The target was a cupin domain-containing protein from Chloroflexota: MQAFGDYTVVSHHEFPECSLRVLRLEPGQEVAPHYHAHCAQSYLALDGSVEVRVGEVRTVLAPGQAQRVPTGQVHGIRPVGGPATVLSVSVPPLRADDHFPIGAATGEVVSRE

The starting antibody Fv, numbered sequentially along each chain, was: VH: EVQLVESGGGLVQPGGSLRLSCAASGFTASKTWIHWVRQAPGKGLEWVASILAAPGLIYYADSVKGRFTISADTSKNTAYLQMNSLRAEDTAVYYCARVSLYWGDDPYIRRDYWGQGTLVTVSS VL: DIQMTQSPSSLSASVGDRVTITCRASQSIDDALAWYQQKPGKAPKLLIYSATTLQSGVPSRFSGSRSGTDFTLTISSLQPEDFATYYCQQSYDQPYTFGQGTKVEIK

Here is the predicted structure of the unmutated complex.
Amino acid sequence: MQAFGDYTVVSHHEFPECSLRVLRLEPGQEVAPHYHAHCAQSYLALDGSVEVRVGEVRTVLAPGQAQRVPTGQVHGIRPVGGPATVLSVSVPPLRADDHFPIGAATGEVVSRE
Amino acid sequence: EVQLVESGGGLVQPGGSLRLSCAASGFTASKTWIHWVRQAPGKGLEWVASILAAPGLIYYADSVKGRFTISADTSKNTAYLQMNSLRAEDTAVYYCARVSLYWGDDPYIRRDYWGQGTLVTVSS
Amino acid sequence: DIQMTQSPSSLSASVGDRVTITCRASQSIDDALAWYQQKPGKAPKLLIYSATTLQSGVPSRFSGSRSGTDFTLTISSLQPEDFATYYCQQSYDQPYTFGQGTKVEIK
Repeated sequence: MQAFGDYTVVSHHEFPECSLRVLRLEPGQEVAPHYHAHCAQSYLALDGSVEVRVGEVRTVLAPGQAQRVPTGQVHGIRPVGGPATVLSVSVPPLRADDHFPIGAATGEVVSRE
Repeated sequence: EVQLVESGGGLVQPGGSLRLSCAASGFTASKTWIHWVRQAPGKGLEWVASILAAPGLIYYADSVKGRFTISADTSKNTAYLQMNSLRAEDTAVYYCARVSLYWGDDPYIRRDYWGQGTLVTVSS
Repeated sequence: DIQMTQSPSSLSASVGDRVTITCRASQSIDDALAWYQQKPGKAPKLLIYSATTLQSGVPSRFSGSRSGTDFTLTISSLQPEDFATYYCQQSYDQPYTFGQGTKVEIK
């Protein structure tokens, strides 16, 4: 059994105040543990259910439910019970260079490729 | 195998300066959160400052903002707390700590690593 | 900042007693709460994280619970080694604030 860090970005929208991403997660896919240094995020389940981990807290979101991610907090997402679609809102807008993966076994920032 | 050792405490006069060191082993200090927590004699724990040096997130308590500077030296695997304009109320044992979340397990595991502390006394 | 109001500030108890310590957060922090034990001259020791998760090696007589923004540490049957000061700390958002502490003393 192998968990993947892959997911599909269905859409990305950038505004002066925030960025929006619609993510699709199939079973076995995930948003792997990471953090952002320059934005806070919110995740909202649009279809299906997701487990969102934020720091030491784990929450399952049903459609219509949301979870805040403070700046600098490690977080990740996995689908629960089937495929899921999630809205990600970043405030201020997510920067291309603002994604810092965490080694699951070390708890340390992973060096960029 | 993870260890944190504080050093640099001592007696200093009000208005003076002192630099504390938190030497880390068993992990890369610049790639994880390092925290300074202090405890005045007979008092409770007070968070002071935090750093994640890669990429450079730094937070301070209001009580020390503008006077204390937290930093890290990757080549020495050491975090520092530079304390300037010291006051009597800064007298405390200063601990450094690493709080780590290990996400390889389900559920994840949290581990704390604390040093033994270094005493700073600010007195005339 | 998130304020953590811990009570009582101290208590006296006998070996075998059930002891309850509470913390209230000034806002929602989900389950992002830790409990520490500290003995004189020692660094704090993590007992519980994520409000209810017992740290490895911590005796099962310790437990944590949450109701909204109210958090409770319970020692089901106090032992001689449990006489110490206990702190809660929120891990939800910076600054990661502590409660004021609860000193548990022998009656």

All structures and binding outcomes below came from prediction rather than measurement.

The first candidate, heavy-chain Y102G+D106N, was predicted to be strongly destabilizing for binding. Y102 had rested against target A105 and T106, and D106 had formed salt bridges with target R53 and R58. No reliable pose emerged, plausibly because glycine removed the ring and asparagine the complementary charge.

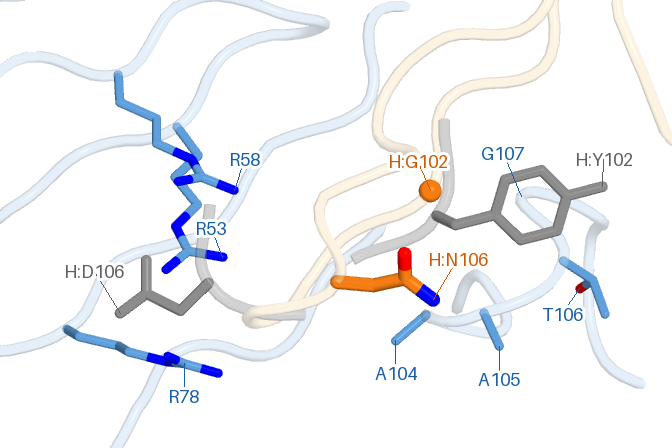
Heavy-chain Y102G+D106N near target R53, R58, A105 and T106, with old side chains gray, new ones orange and target residues blue. Throughout, dashed lines are the polar contacts of just the one model drawn; some don't hold up in repeat predictions, and the text doesn't count them.

The binder bearing heavy-chain D106P + light-chain S91P fell far below the running best in predicted binding and could not be placed with confidence. Proline could reproduce neither the salt bridges of D106 nor the side-chain hydrogen bond from S91 to target E56, and may have distorted both loops.

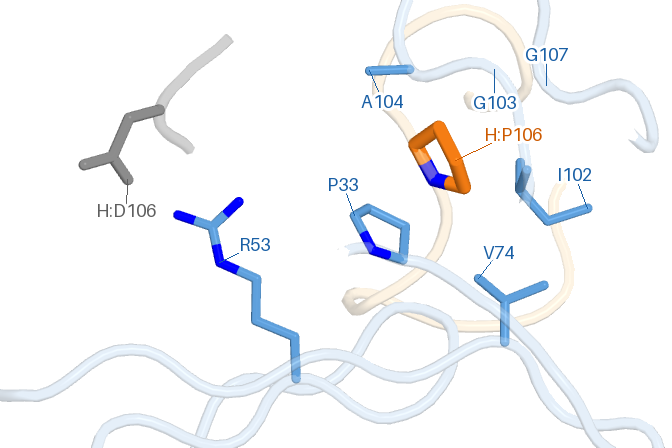
Heavy-chain D106P, overlaid on the earlier pose, near target P33, R53 and V74.

With heavy-chain G104W + light-chain Y92K+D93Y, affinity was expected to decrease sharply. G104 had made no consistent contact, the Y92 backbone had hydrogen-bonded to target Q73, and D93 had paired with target R68. The new pose was uncertain, so lost charge pairing and added bulk were only possible causes.

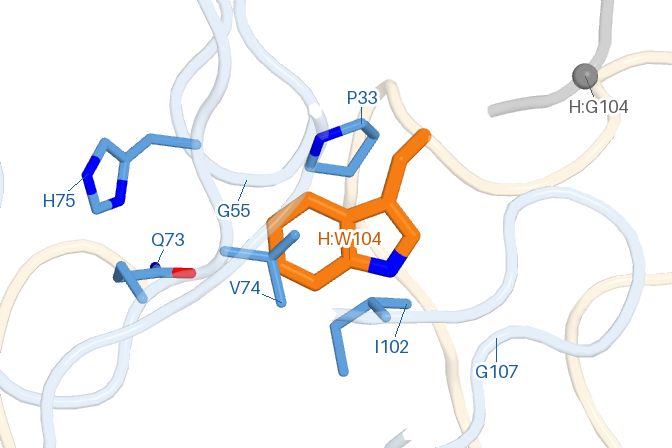
Heavy-chain G104W, overlaid on the earlier pose, near target P33, V74 and H75.

Heavy-chain L101I + light-chain D31G+S91N was modelled as stabilizing for binding and became the running best. I101 still lay against target G55 and E56, N91 kept the hydrogen bonds to target E56 and Q73, and G31 largely withdrew from target V57. Light-chain Y92 gained packing against target P70, which may have helped, although no single mutation could be credited.

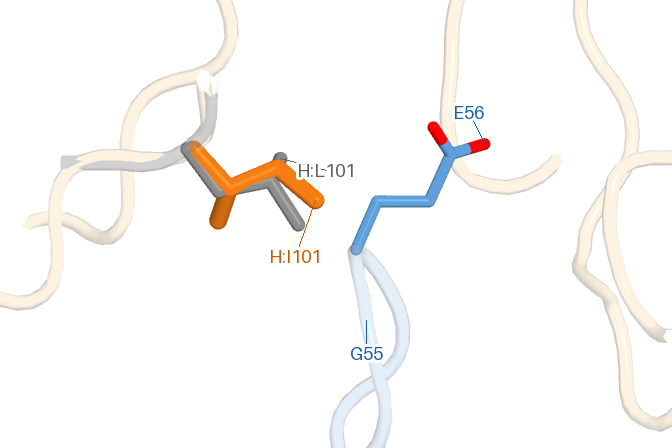
Heavy-chain L101I beside target G55 and E56.

The candidate carrying heavy-chain L57Y+W103F+G104F greatly underperformed the running best in the prediction. L57 had touched target A37, while W103 had nestled among target P33, R53, G55, V74, H75, G76 and A104. A smaller ring might fill that site poorly, but there was no dependable pose to confirm this.

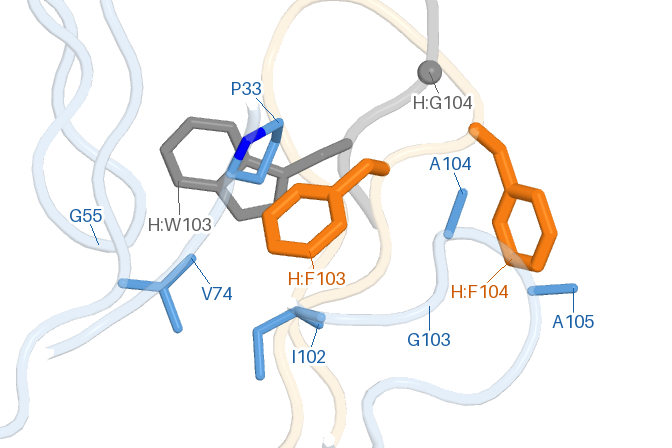
Heavy-chain W103F+G104F near target P33, V74 and A104.

With heavy-chain W103Q + light-chain D93I, predicted affinity decreased. Q103 gave up the broad indole packing and only grazed target A104, and neighbouring heavy-chain Y102 lost contact with target A105. I93 still met target P70 but could not form the salt bridge to R68.

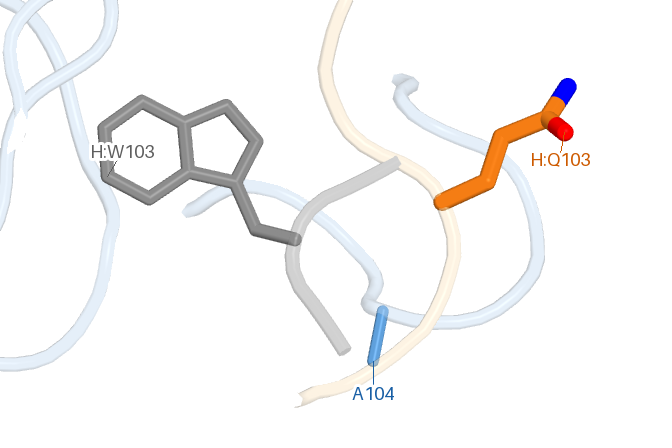
Heavy-chain W103Q beside target A104, with the old binder overlaid on the new pose.

Heavy-chain A54V + light-chain D30S was computed to stabilize binding and was carried forward. V54 preserved a backbone hydrogen bond to target Y35, and S30 a hydrogen bond to target Q67. The benefit may have been indirect, since hydrogen bonds appeared from heavy-chain T28 to target E108 and from light-chain Y92 to the target R68 backbone.

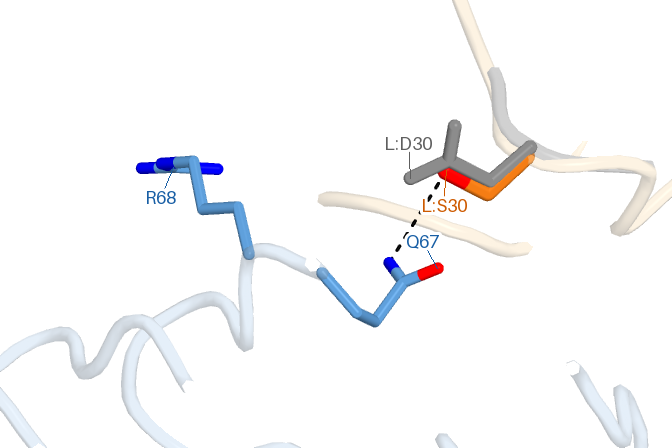
Light-chain D30S beside target Q67 and R68.

The binder bearing heavy-chain W33Y + light-chain D93E outperformed the running best in predicted binding and replaced it. W33 had only brushed target G72, whereas Y33 hydrogen-bonded to its backbone. The longer E93 retained the salt bridge to target R68 and contact with P70, and light-chain Y92 gained packing against target V54. Either mutation could have supplied the advantage.

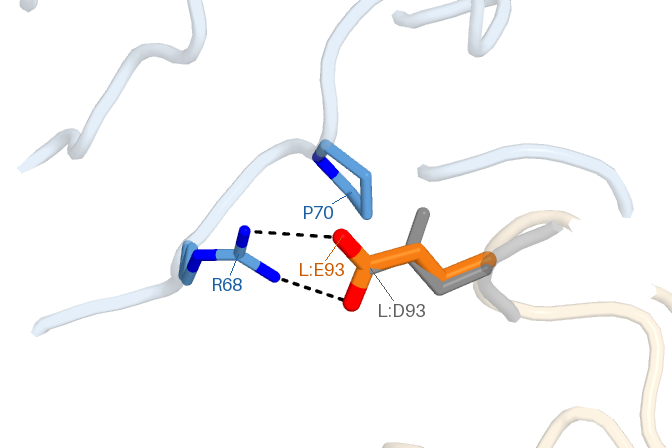
Light-chain D93E beside target R68 and P70.

With heavy-chain P107A + light-chain L33R, affinity was expected to fall steeply. Neither position made substantial target contact before or after, yet heavy-chain W103 lost its packing against target A104 and light-chain S30 its bond to target Q67. New contacts to target E108 and R78 apparently did not compensate. Removing a rigid proline and charging a normally buried position may have shifted the loops.

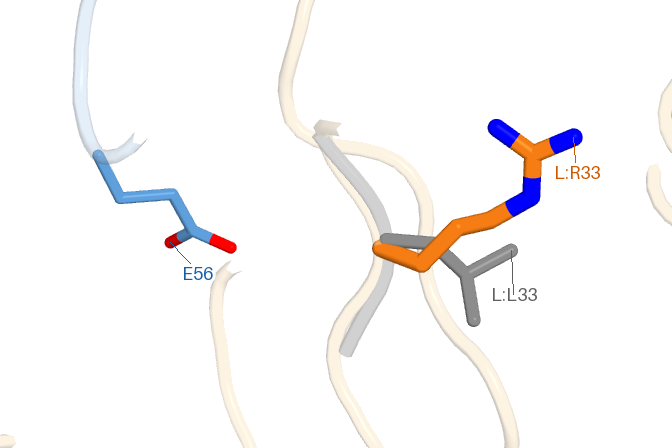
Light-chain L33R near target E56.

Heavy-chain V54T + light-chain Y49R was predicted to be roughly neutral for binding and was not retained. T54 lost the backbone bond to target Y35 and skimmed target V109. R49 scarcely reached target E56, against which the tyrosine had packed, and light-chain S50 also lost contacts there. The contacts did not explain why these losses were tolerated.

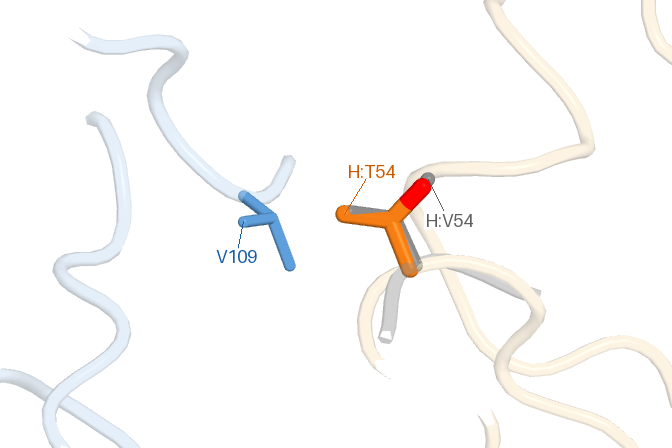
Heavy-chain V54T near target V109.

The candidate with heavy-chain Y33F + light-chain Y92K trailed the running best by a wide margin in modelled binding. Lacking the hydroxyl, F33 lost the hydrogen bond to target G72. K92 kept its backbone bond to target Q73 but not the tyrosine's packing against target V54 and P70 or its bond to the R68 backbone. Heavy-chain W103 also slipped from target A104, suggesting a wider disturbance.

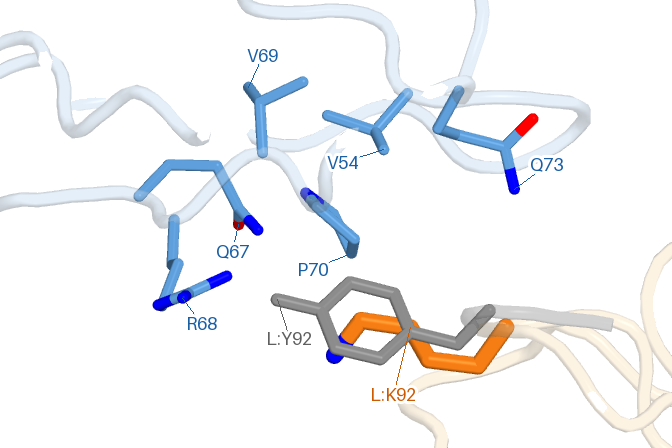
Light-chain Y92K near target V54, R68, P70 and Q73.

With light-chain S50R+Y96T, computed affinity dropped markedly. R50 added packing against target V57 but lost the serine's hydrogen bond to the target E56 backbone, and light-chain Y49 no longer packed against E56. T96 lost a marginal contact with target Q73. The bulky arginine may have crowded the E56 site despite its complementary charge.

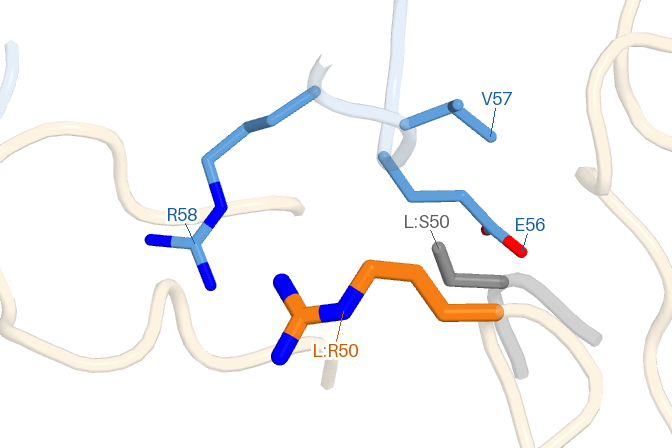
Light-chain S50R beside target E56, V57 and R58.

Light-chain N91D+E93W was modelled as strongly destabilizing for binding. D91 replaced a hydrogen bond to target E56 with a nearby negative charge, a likely repulsion that serine and asparagine had avoided. W93 lay against target R68 and P70 but forfeited the salt bridge.

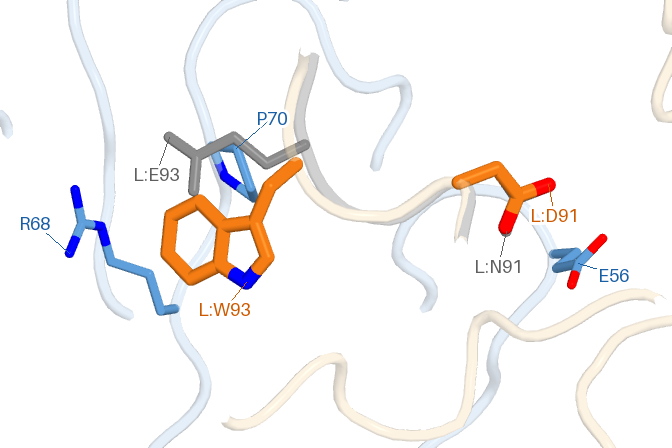
Light-chain N91D+E93W beside target E56, R68 and P70.

The binder bearing heavy-chain L57F+R110H was predicted to underperform the running best severely, and its pose was unresolved. L57 had packed against target Y35 and A37, and R110 had formed a salt bridge with target E56. Histidine, shorter and mostly uncharged, probably could not sustain that pairing, and phenylalanine may have fitted less well than leucine.

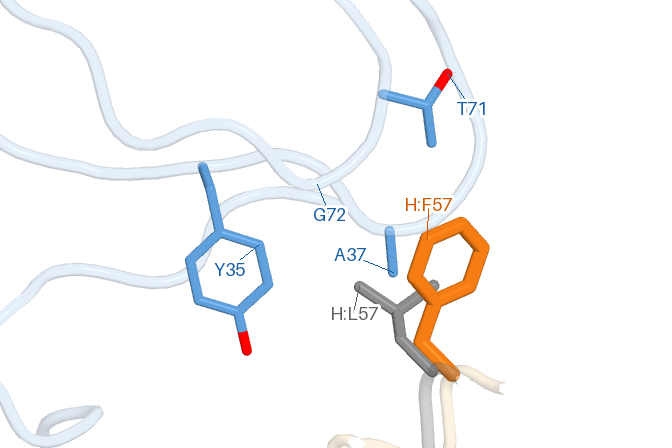
Heavy-chain L57F near target Y35 and A37.

With heavy-chain R98H + light-chain L33R+E93W, affinity was expected to decrease greatly. R98 had hydrogen-bonded to the target T106 backbone, L33 had lain at the edge of target E56, and E93 had paired with target R68. No trustworthy pose was obtained, leaving the cause open, although both light-chain mutations had appeared in earlier unfavourable candidates.

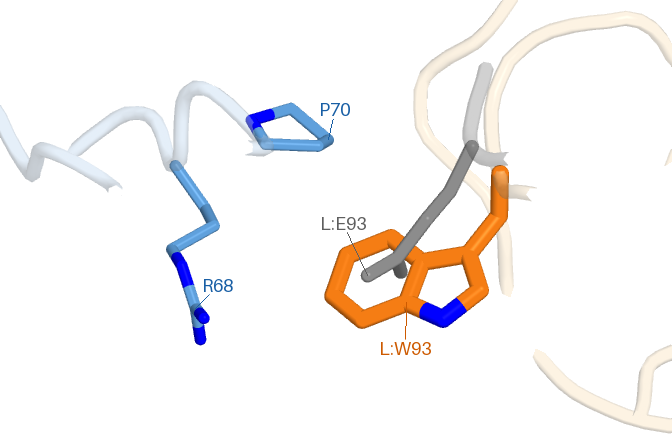
Light-chain E93W near target R68 and P70.

The best design overall combined heavy-chain W33Y+A54V+L101I with light-chain D30S+D31G+S91N+D93E. It had a confidently modelled interface and far better predicted binding than the starting antibody. Its sequence was: VH: EVQLVESGGGLVQPGGSLRLSCAASGFTASKTYIHWVRQAPGKGLEWVASILAVPGLIYYADSVKGRFTISADTSKNTAYLQMNSLRAEDTAVYYCARVSIYWGDDPYIRRDYWGQGTLVTVSS VL: DIQMTQSPSSLSASVGDRVTITCRASQSISGALAWYQQKPGKAPKLLIYSATTLQSGVPSRFSGSRSGTDFTLTISSLQPEDFATYYCQQNYEQPYTFGQGTKVEIK

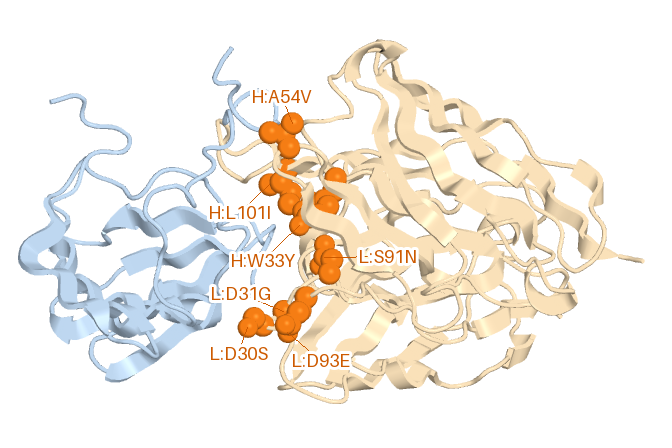
The final complex, with the target pale blue, the binder pale orange and side chains that differ from the start as orange spheres.

The predictions favoured tryptophan at heavy-chain 103, spanning the target surface around P33, V74 and A104, with aliphatic side chains at heavy-chain 57 and 101. They also favoured complementary charges: heavy-chain D106 opposite target R58, heavy-chain R110 opposite target E56, and an acid at light-chain 93 opposite target R68. Compact, neutral hydrogen-bonding residues at light-chain 50 and 91 suited target E56, while tyrosines at heavy-chain 33 and light-chain 92 reached the target backbone.

Because mutations were always combined, these individual preferences remained inferences. On that evidence, the predictions argued against shrinking heavy-chain W103, breaking the salt bridges, placing an acid beside target E56, charging light-chain 33, and adding or removing prolines in the CDR3 loops.